# Mutating a minibinder against acetolactate synthase

The binder covers a surface of acetolactate synthase from Gammaproteobacteria made up of a β-strand edge, a neighboring helix and nearby loops.

Target sequence: MTNNKHNETPVAHLSLICTSNSILLERLLQIVRYRGFQVLNMSSNDLDNGDTEVNFLVKGQAKLTTLKKSLETLIDVQQCYLTDDKAKLATLLEMGFSSMNNPFIGNSAQQQAVG

Starting minibinder, 81 residues: SDDYYAEPSKEEFENKNGKKYTRFSIKLSKKDKDEPSALEGLLEFNVKPDGGLTFDSAIELFKYAFGLSDEEFEKMLEKNQ

This is the structural model for those sequences.
């Protein structure tokens, strides 16, 4: 048996479908941080139907089920799915959420340089 | 932190239904690495043209998500710290 699990902090993916509003993302982030999780990656996608799809890649030693329940308690959260599938997480950690089926795949982009 | 830099960007694209969207991306990269690492942080927001999220509000969300003060974020934009 190797070192204890504290040196290998667990990572999880949370996928949410939410009712859109001006404070949605701030409220979600407040809960994630308040429950002791570090955000590694986040995406937010406005959908054509007026909802917002939110994805989190989070890391922390706290209970993921507590985080999931806290998010589900929000009136604006319609669905919240939690996965810790290691193969899927490895892909997300390497490539981010742009590796998923993304309805926002574009052919060209104009980058705004900051520097 | 002086070990990281932030790479905000903005691009426009169309979804599969032909609707135009704006993508705000903010990547936090470690300066002492030869290769980028998504493990350090990336936020991406795909916003409808009449959506409420702006580039400024995306920056505020990024600072909040990573616990950064205004001063820390401004220093992260400077690649030669």
């Amino acid at each position: 048996m190797t070192n204890n699990k504290h040196n290998e902090t667990p990572v999880a993916h949370l996928s949410l479908i939410c009712t859109s509003n001006s404070i949605l993302l701030e409220r979600l982030l407040q809960i994630v941080r308040y429950r002791g999780f570090q955000v590694l990656n986040m995406s937010s996608n406005d959908l054509d139907n007026g909802d917002t799809e939110v994805n989190f890649l989070v890391k922390g030693q706290a209970k993921l089920t507590t985080l999931k329940k806290s998010l589900e308690t929000l009136i604006d959260v319609q669905q919240c799915y939690l996965t810790d599938d290691k193969a899927k997480l490895a892909t997300l950690l390497e490539m981010g959420f742009s590796s998923m089926n993304n309805p926002f795949i574009g052919n060209s982009a104009q980058q705004q340089a900051v520097g | 932190s002086d070990d990281y830099y932030a790479e905000p960007s903005k691009e426009e694209f169309e979804n599969k239904n032909g609707k135009k969207y704006t993508r705000f991306s903010i990547k936090l990269s470690k300066k002492d690495k030869d290769e980028p690492s998504a493990l350090e942080g990336l936020l991406e927001f795909n916003v409808k043209p009449d959506g409420g999220l702006t580039f400024d509000s995306a920056i505020e969300l990024f600072k909040y998500a990573f616990g950064l003060s205004d001063e820390e974020f401004e220093k992260m934009l400077e690649k030669n710290q």

The binder's third strand pairs with target residues M42 to D46, while its first helix lies against target L25, E26, L29, Q30 and R33. All structures and effects on binding here are computational predictions, not measurements. Each round mutates the binder and is compared with the working design, the best so far.

## Round 1: Y21F and L42F

Y21 hydrogen-bonds to target D48 and the D46 backbone and touches F104; L42 pairs its backbone with target M42. Predicted affinity decreases, so both mutations are dropped. F42 adds contact with target N41, but the binder shifts and F21 retains only its packing against target D46. Losing the tyrosine hydroxyl may be the cost.

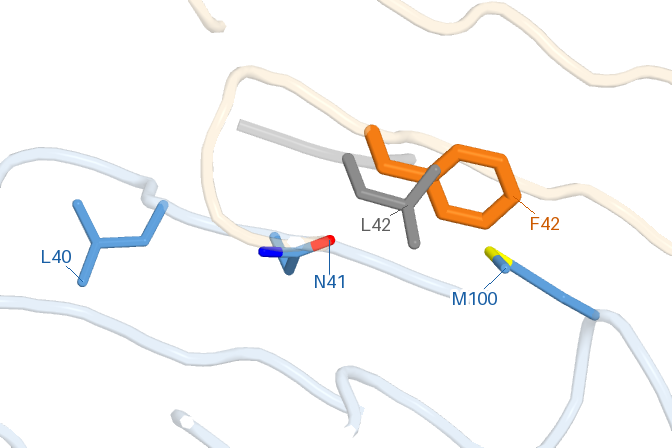
L42F beside target L40, N41 and M100, with the old side chain gray, the new one orange and target residues blue. In every panel, a dashed line is a polar contact in that particular model; the description keeps to bonds found in a majority of the models.

## Round 2: L42V and Y64N

L42 pairs with target M42, and Y64 lies across target L29, Q30 and R33. The predicted effect is negative, and neither is kept. V42 preserves the pairing, but N64 holds only a backbone hydrogen bond to target R33, probably being too small to replace the ring. The binder shifts, and its Y21 loses the bond to target D46.

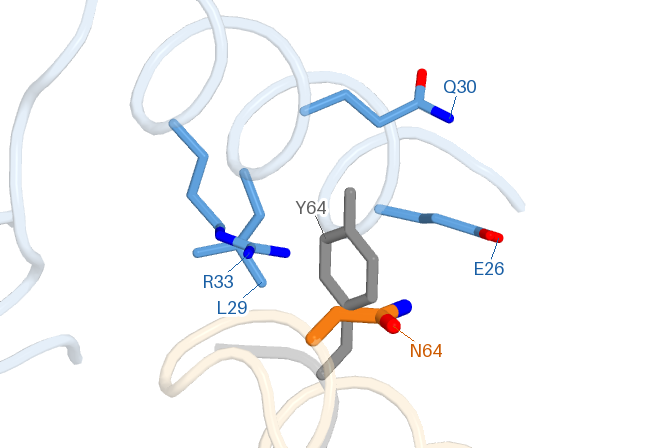
Y64N with target E26, L29, Q30 and R33.

## Round 3: L42Q

L42, paired with target M42, now changes alone. Predicted affinity increases, and L42Q enters the working design. Q42 keeps the pairing and adds a backbone hydrogen bond to target N41, although binder F45 loses contact with target M42. Glutamine may suit this partly polar strand edge better than leucine.

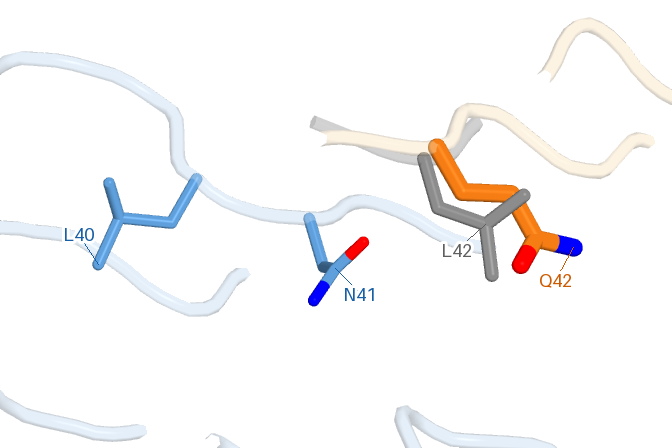
L42Q beside target L40 and N41.

## Round 4: P8V and N80G

Neither P8, in the first strand, nor N80, in the second helix, consistently touches the target. The pair is computed to be favorable and is carried forward. The new residues also lack stable contacts, but binder F45 regains target M42. Any benefit is presumably indirect, perhaps from removing a strand proline.

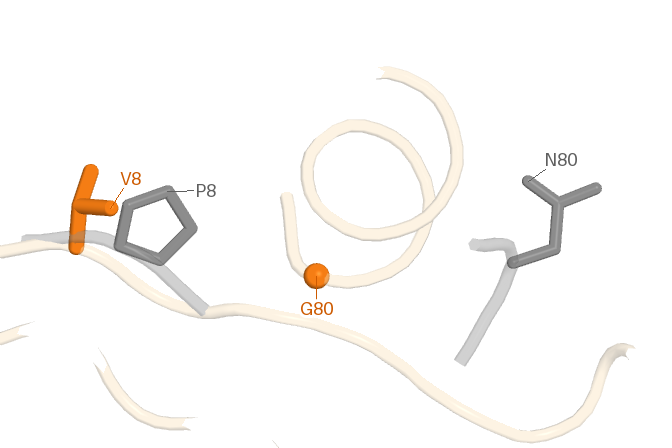
P8V and N80G, with no target residue near enough to show.

## Round 5: K48M and L61N

Loop residue K48 rests against target D46 and bonds to it through the backbone; L61 contacts target L25, E26 and L29. Predicted affinity decreases sharply, and both are discarded. M48 keeps the backbone bond and touches target D48, while N61 reaches only target L29. A polar residue likely fits this leucine patch poorly.

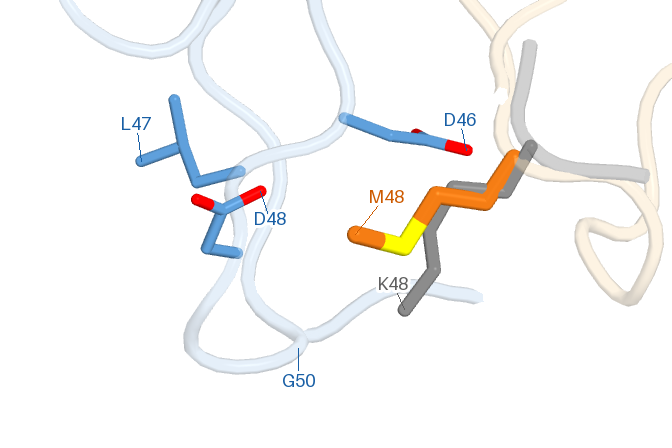
K48M with target D46, L47, D48 and G50.

## Round 6: G41E and A65K

G41 grazes target L40 and N41, and A65 sits against target L29. The pair is predicted to be strongly deleterious and is rejected. No reliable binding arrangement emerges, so new contacts are unknown. Long, charged side chains may not fit where such small residues sit.

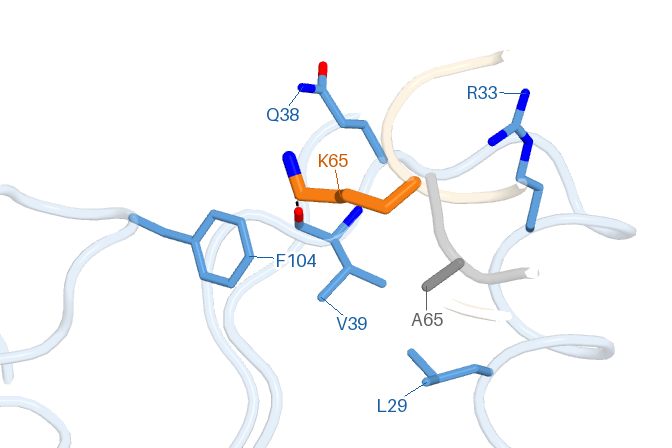
A65K with target L29, R33, Q38, V39 and F104.

## Round 7: N17L and K48Y

Both positions lie in loops, N17 hydrogen-bonding to target D48 and K48 contacting target D46. The predicted effect is strongly negative, leaving the working design unchanged. The binder cannot be placed with confidence. Losing a hydrogen-bonding amide and a positive charge beside these aspartates is a plausible cause.

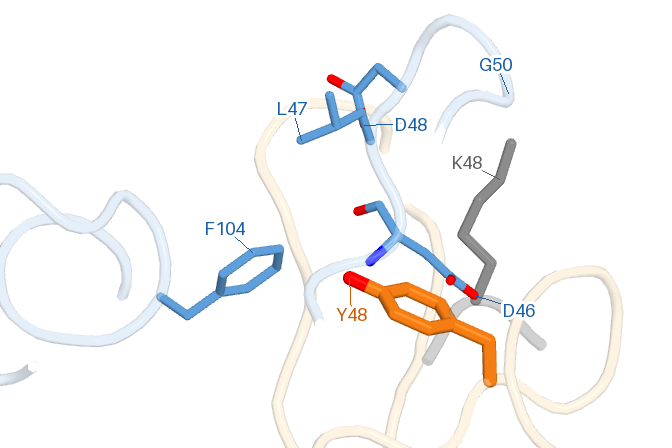
K48Y overlaid on the earlier design's pose, near target D46, L47, D48, G50 and F104.

## Round 8: L61I and F66Y

L61 contacts target L25, E26 and L29; F66 brushes target V39 and L40. The pair is predicted to be neutral and is not adopted. Y66 hydrogen-bonds to the target V39 backbone, but I61 touches only target L25, and bonds to target D48 and N41 are lost elsewhere. Gains and losses may cancel.

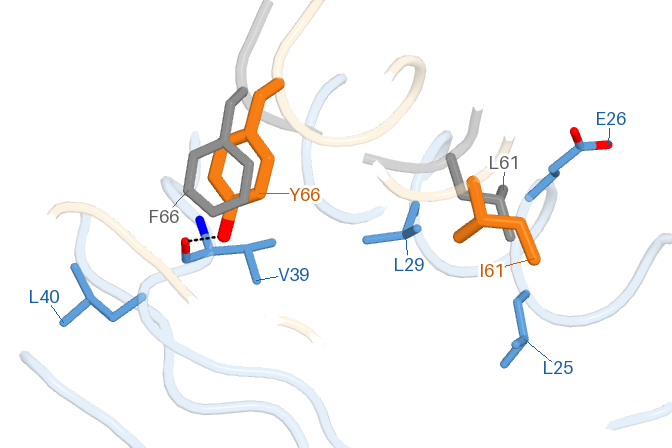
L61I and F66Y with target L25, E26, L29, V39 and L40.

## Round 9: N15E and K48E

N15 hydrogen-bonds to target D48 and touches F104, while K48 contacts target D46. The change is computed to be highly unfavorable and is dropped. The modelled complex is too uncertain to read, but repulsion between the new glutamates and the target aspartates is a likely explanation.

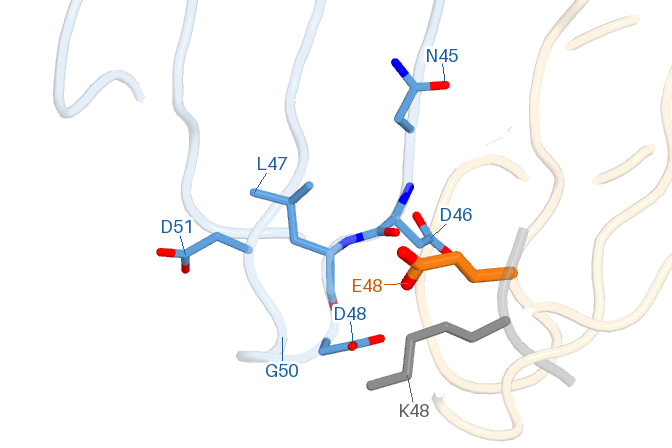
K48E overlaid on the earlier pose, near target N45, D46, D48 and D51.

## Round 10: N46F and Y64A

N46 pairs with target S44 and D46 and hydrogen-bonds to N45; Y64 covers target L29, Q30 and R33. Predicted affinity decreases steeply, so neither stays. No dependable pose results, perhaps because the strand and helix contacts are disturbed together.

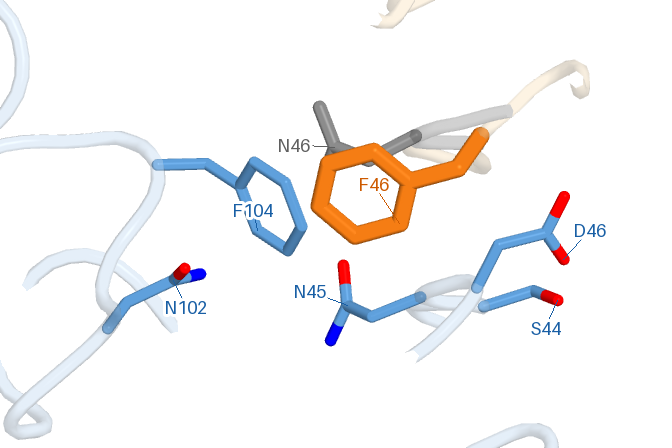
N46F overlaid on the earlier pose, near target S44, N45, D46, N102 and F104.

## Round 11: E7V

E7, in the first strand, has no lasting target contact. The mutation is predicted to be deleterious and is set aside. V7 has none either; binder K48 gains contact with target D48, and binder F45 loses target M42. These contacts do not clearly explain the result.

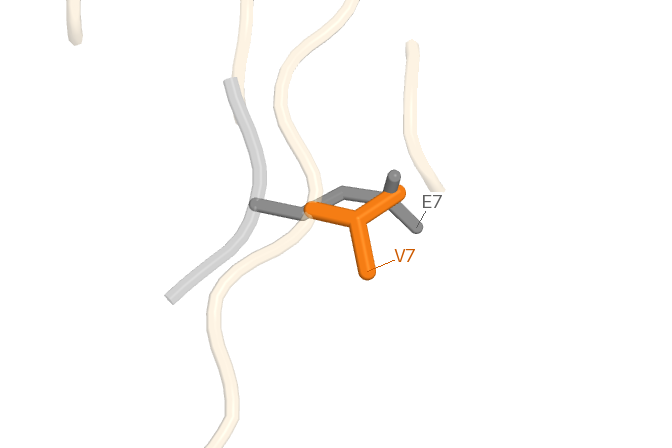
E7V, with no target residue close enough to draw.

## Round 12: N46H and A65L

N46 bonds to target S44, N45 and D46, and A65 meets target L29. The predicted effect is strongly negative, and both are rejected. The binder's placement becomes uncertain. Crowding is plausible, since rounds 6 and 10 also enlarge these positions, though always alongside another mutation.

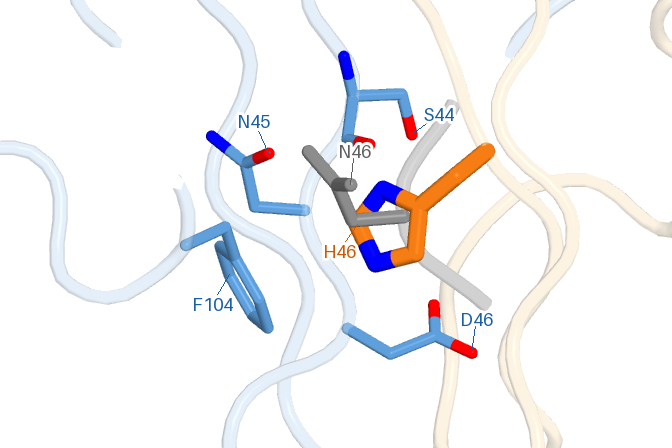
N46H overlaid on the earlier pose, near target S44, N45, D46 and F104.

## Round 13: N15D and R23Y

N15 bonds to target D48, and R23, in the second strand, to the target F104 backbone; both lean on F104. Predicted affinity decreases greatly, and the pair is discarded. The binder shifts, D15 disengages and Y23 only skims target S98. As in round 9, an acid at position 15 may be repelled by target D48.

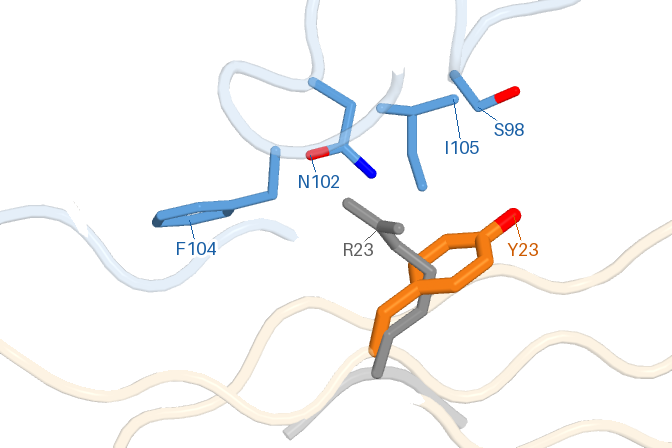
R23Y with target S98, N102, F104 and I105.

## Round 14: K19R and E44D

K19, in the second strand, lightly touches target D48; E44 pairs with target M42 and S44. Predicted affinity is essentially unchanged, so the working design stands. R19 forms a salt bridge with target D48, and D44 keeps the pairing while touching target S43. Competition from water may limit the bridge's value.

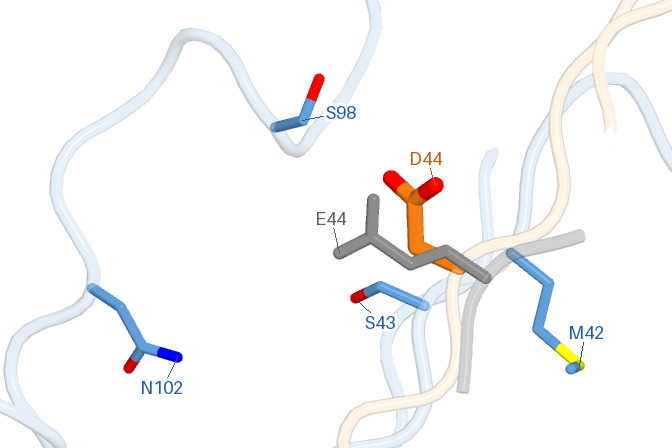
E44D with target M42, S43, S98 and N102.

## Round 15: R23W and K48W

R23 engages target F104, and K48 target D46. The tryptophans are computed to be very unfavorable and are not kept. No trustworthy pose is found. The bulky rings may crowd the interface, and their arrival removes positive charge near an acidic surface.

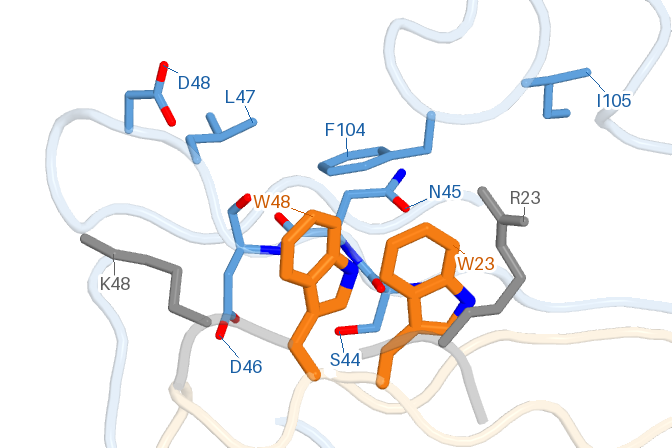
K48W and R23W overlaid on the earlier pose, near target D46, D48, F104 and I105.

## Round 16: Y21G and V47R

Y21 bonds to target D46 and D48 and touches F104; V47 just reaches target D46. The predicted effect is neutral, and neither is adopted. The binder shifts, losing the tyrosine's bonds and those from its N15 and N17 to target D48. A new salt bridge from R47 to target D46 may compensate.

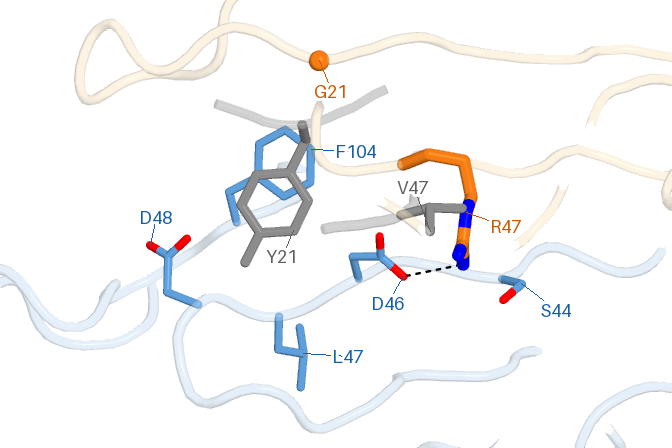
Y21G and V47R with target S44, D46, L47, D48 and F104.

## Round 17: K19I and E44T

K19 grazes target D48, while E44 pairs with target M42 and S44. The combination is predicted to be beneficial and joins the working design. I19 remains peripheral, and T44 keeps the pairing and meets target N101. The binder shifts, its R23 reaching target N102 and its N46 bonding to the target N101 backbone, though the bond to target N41 disappears. Both new residues are β-branched, which may stabilize their strands.

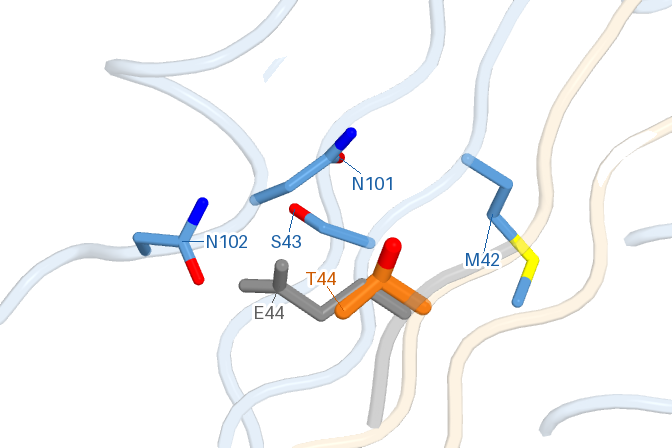
E44T with target M42, S43, N101 and N102.

## Round 18: L43M

L43, in the third strand, rests on target M42. The mutation is predicted to be neutral and is left out. The longer M43 also reaches target L29, but the binder shifts and its F13, N15 and Y21 lose target F104, possibly offsetting the gain.

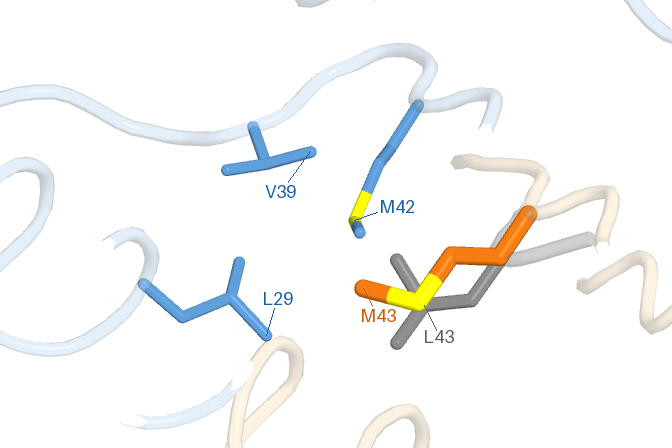
L43M with target L29, V39 and M42.

## Round 19: E7V and S57K

Neither E7 nor S57, in the first helix, makes persistent target contact. Predicted affinity stays about level, and neither is retained. V7 remains unengaged, K57 forms a salt bridge with target E26, and binder Y21 loses its bond to target D48. The bridge might offset the E7V penalty of round 11, although the working design has since changed.

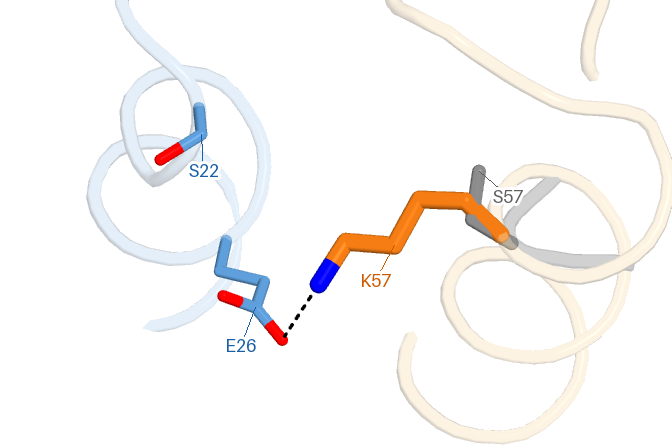
S57K beside target S22 and E26.

## What the predictions favor

The best design comes from round 17 and carries P8V, K19I, L42Q, E44T and N80G. Its interface is confidently modelled, and its predicted binding is far better than at the start.

Final sequence: SDDYYAEVSKEEFENKNGIKYTRFSIKLSKKDKDEPSALEGQLTFNVKPDGGLTFDSAIELFKYAFGLSDEEFEKMLEKGQ

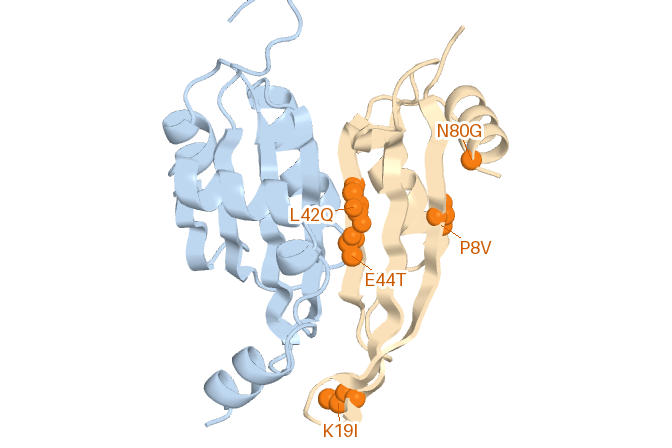
The final complex, with the target pale blue, the binder pale orange and mutated side chains as orange spheres.

The predictions favor backbone pairing between binder positions 42 to 46 and the target's strand edge, with modest polar side chains at Q42, T44 and N46. Between them, hydrophobic L43 and F45 cover target M42. Binder L61, aromatic Y64 and small A65 fit the target helix around L29.

Near target D46 and D48, the predictions favor hydrogen-bonding binder residues N15, N17 and Y21, together with K48, although Y21 can go when R47 is added. Binder F13 and R23 cover target F104 and N102, respectively.

They argue against acids at binder positions 15 and 48, bulky rings at 23, 46 and 48, larger residues at 65, and small or polar replacements at 61 and 64. These warnings come from paired mutations, so individual blame is uncertain. No variant gaining a salt bridge improves predicted affinity, so a new contact is best weighed against whatever the rest of the interface loses.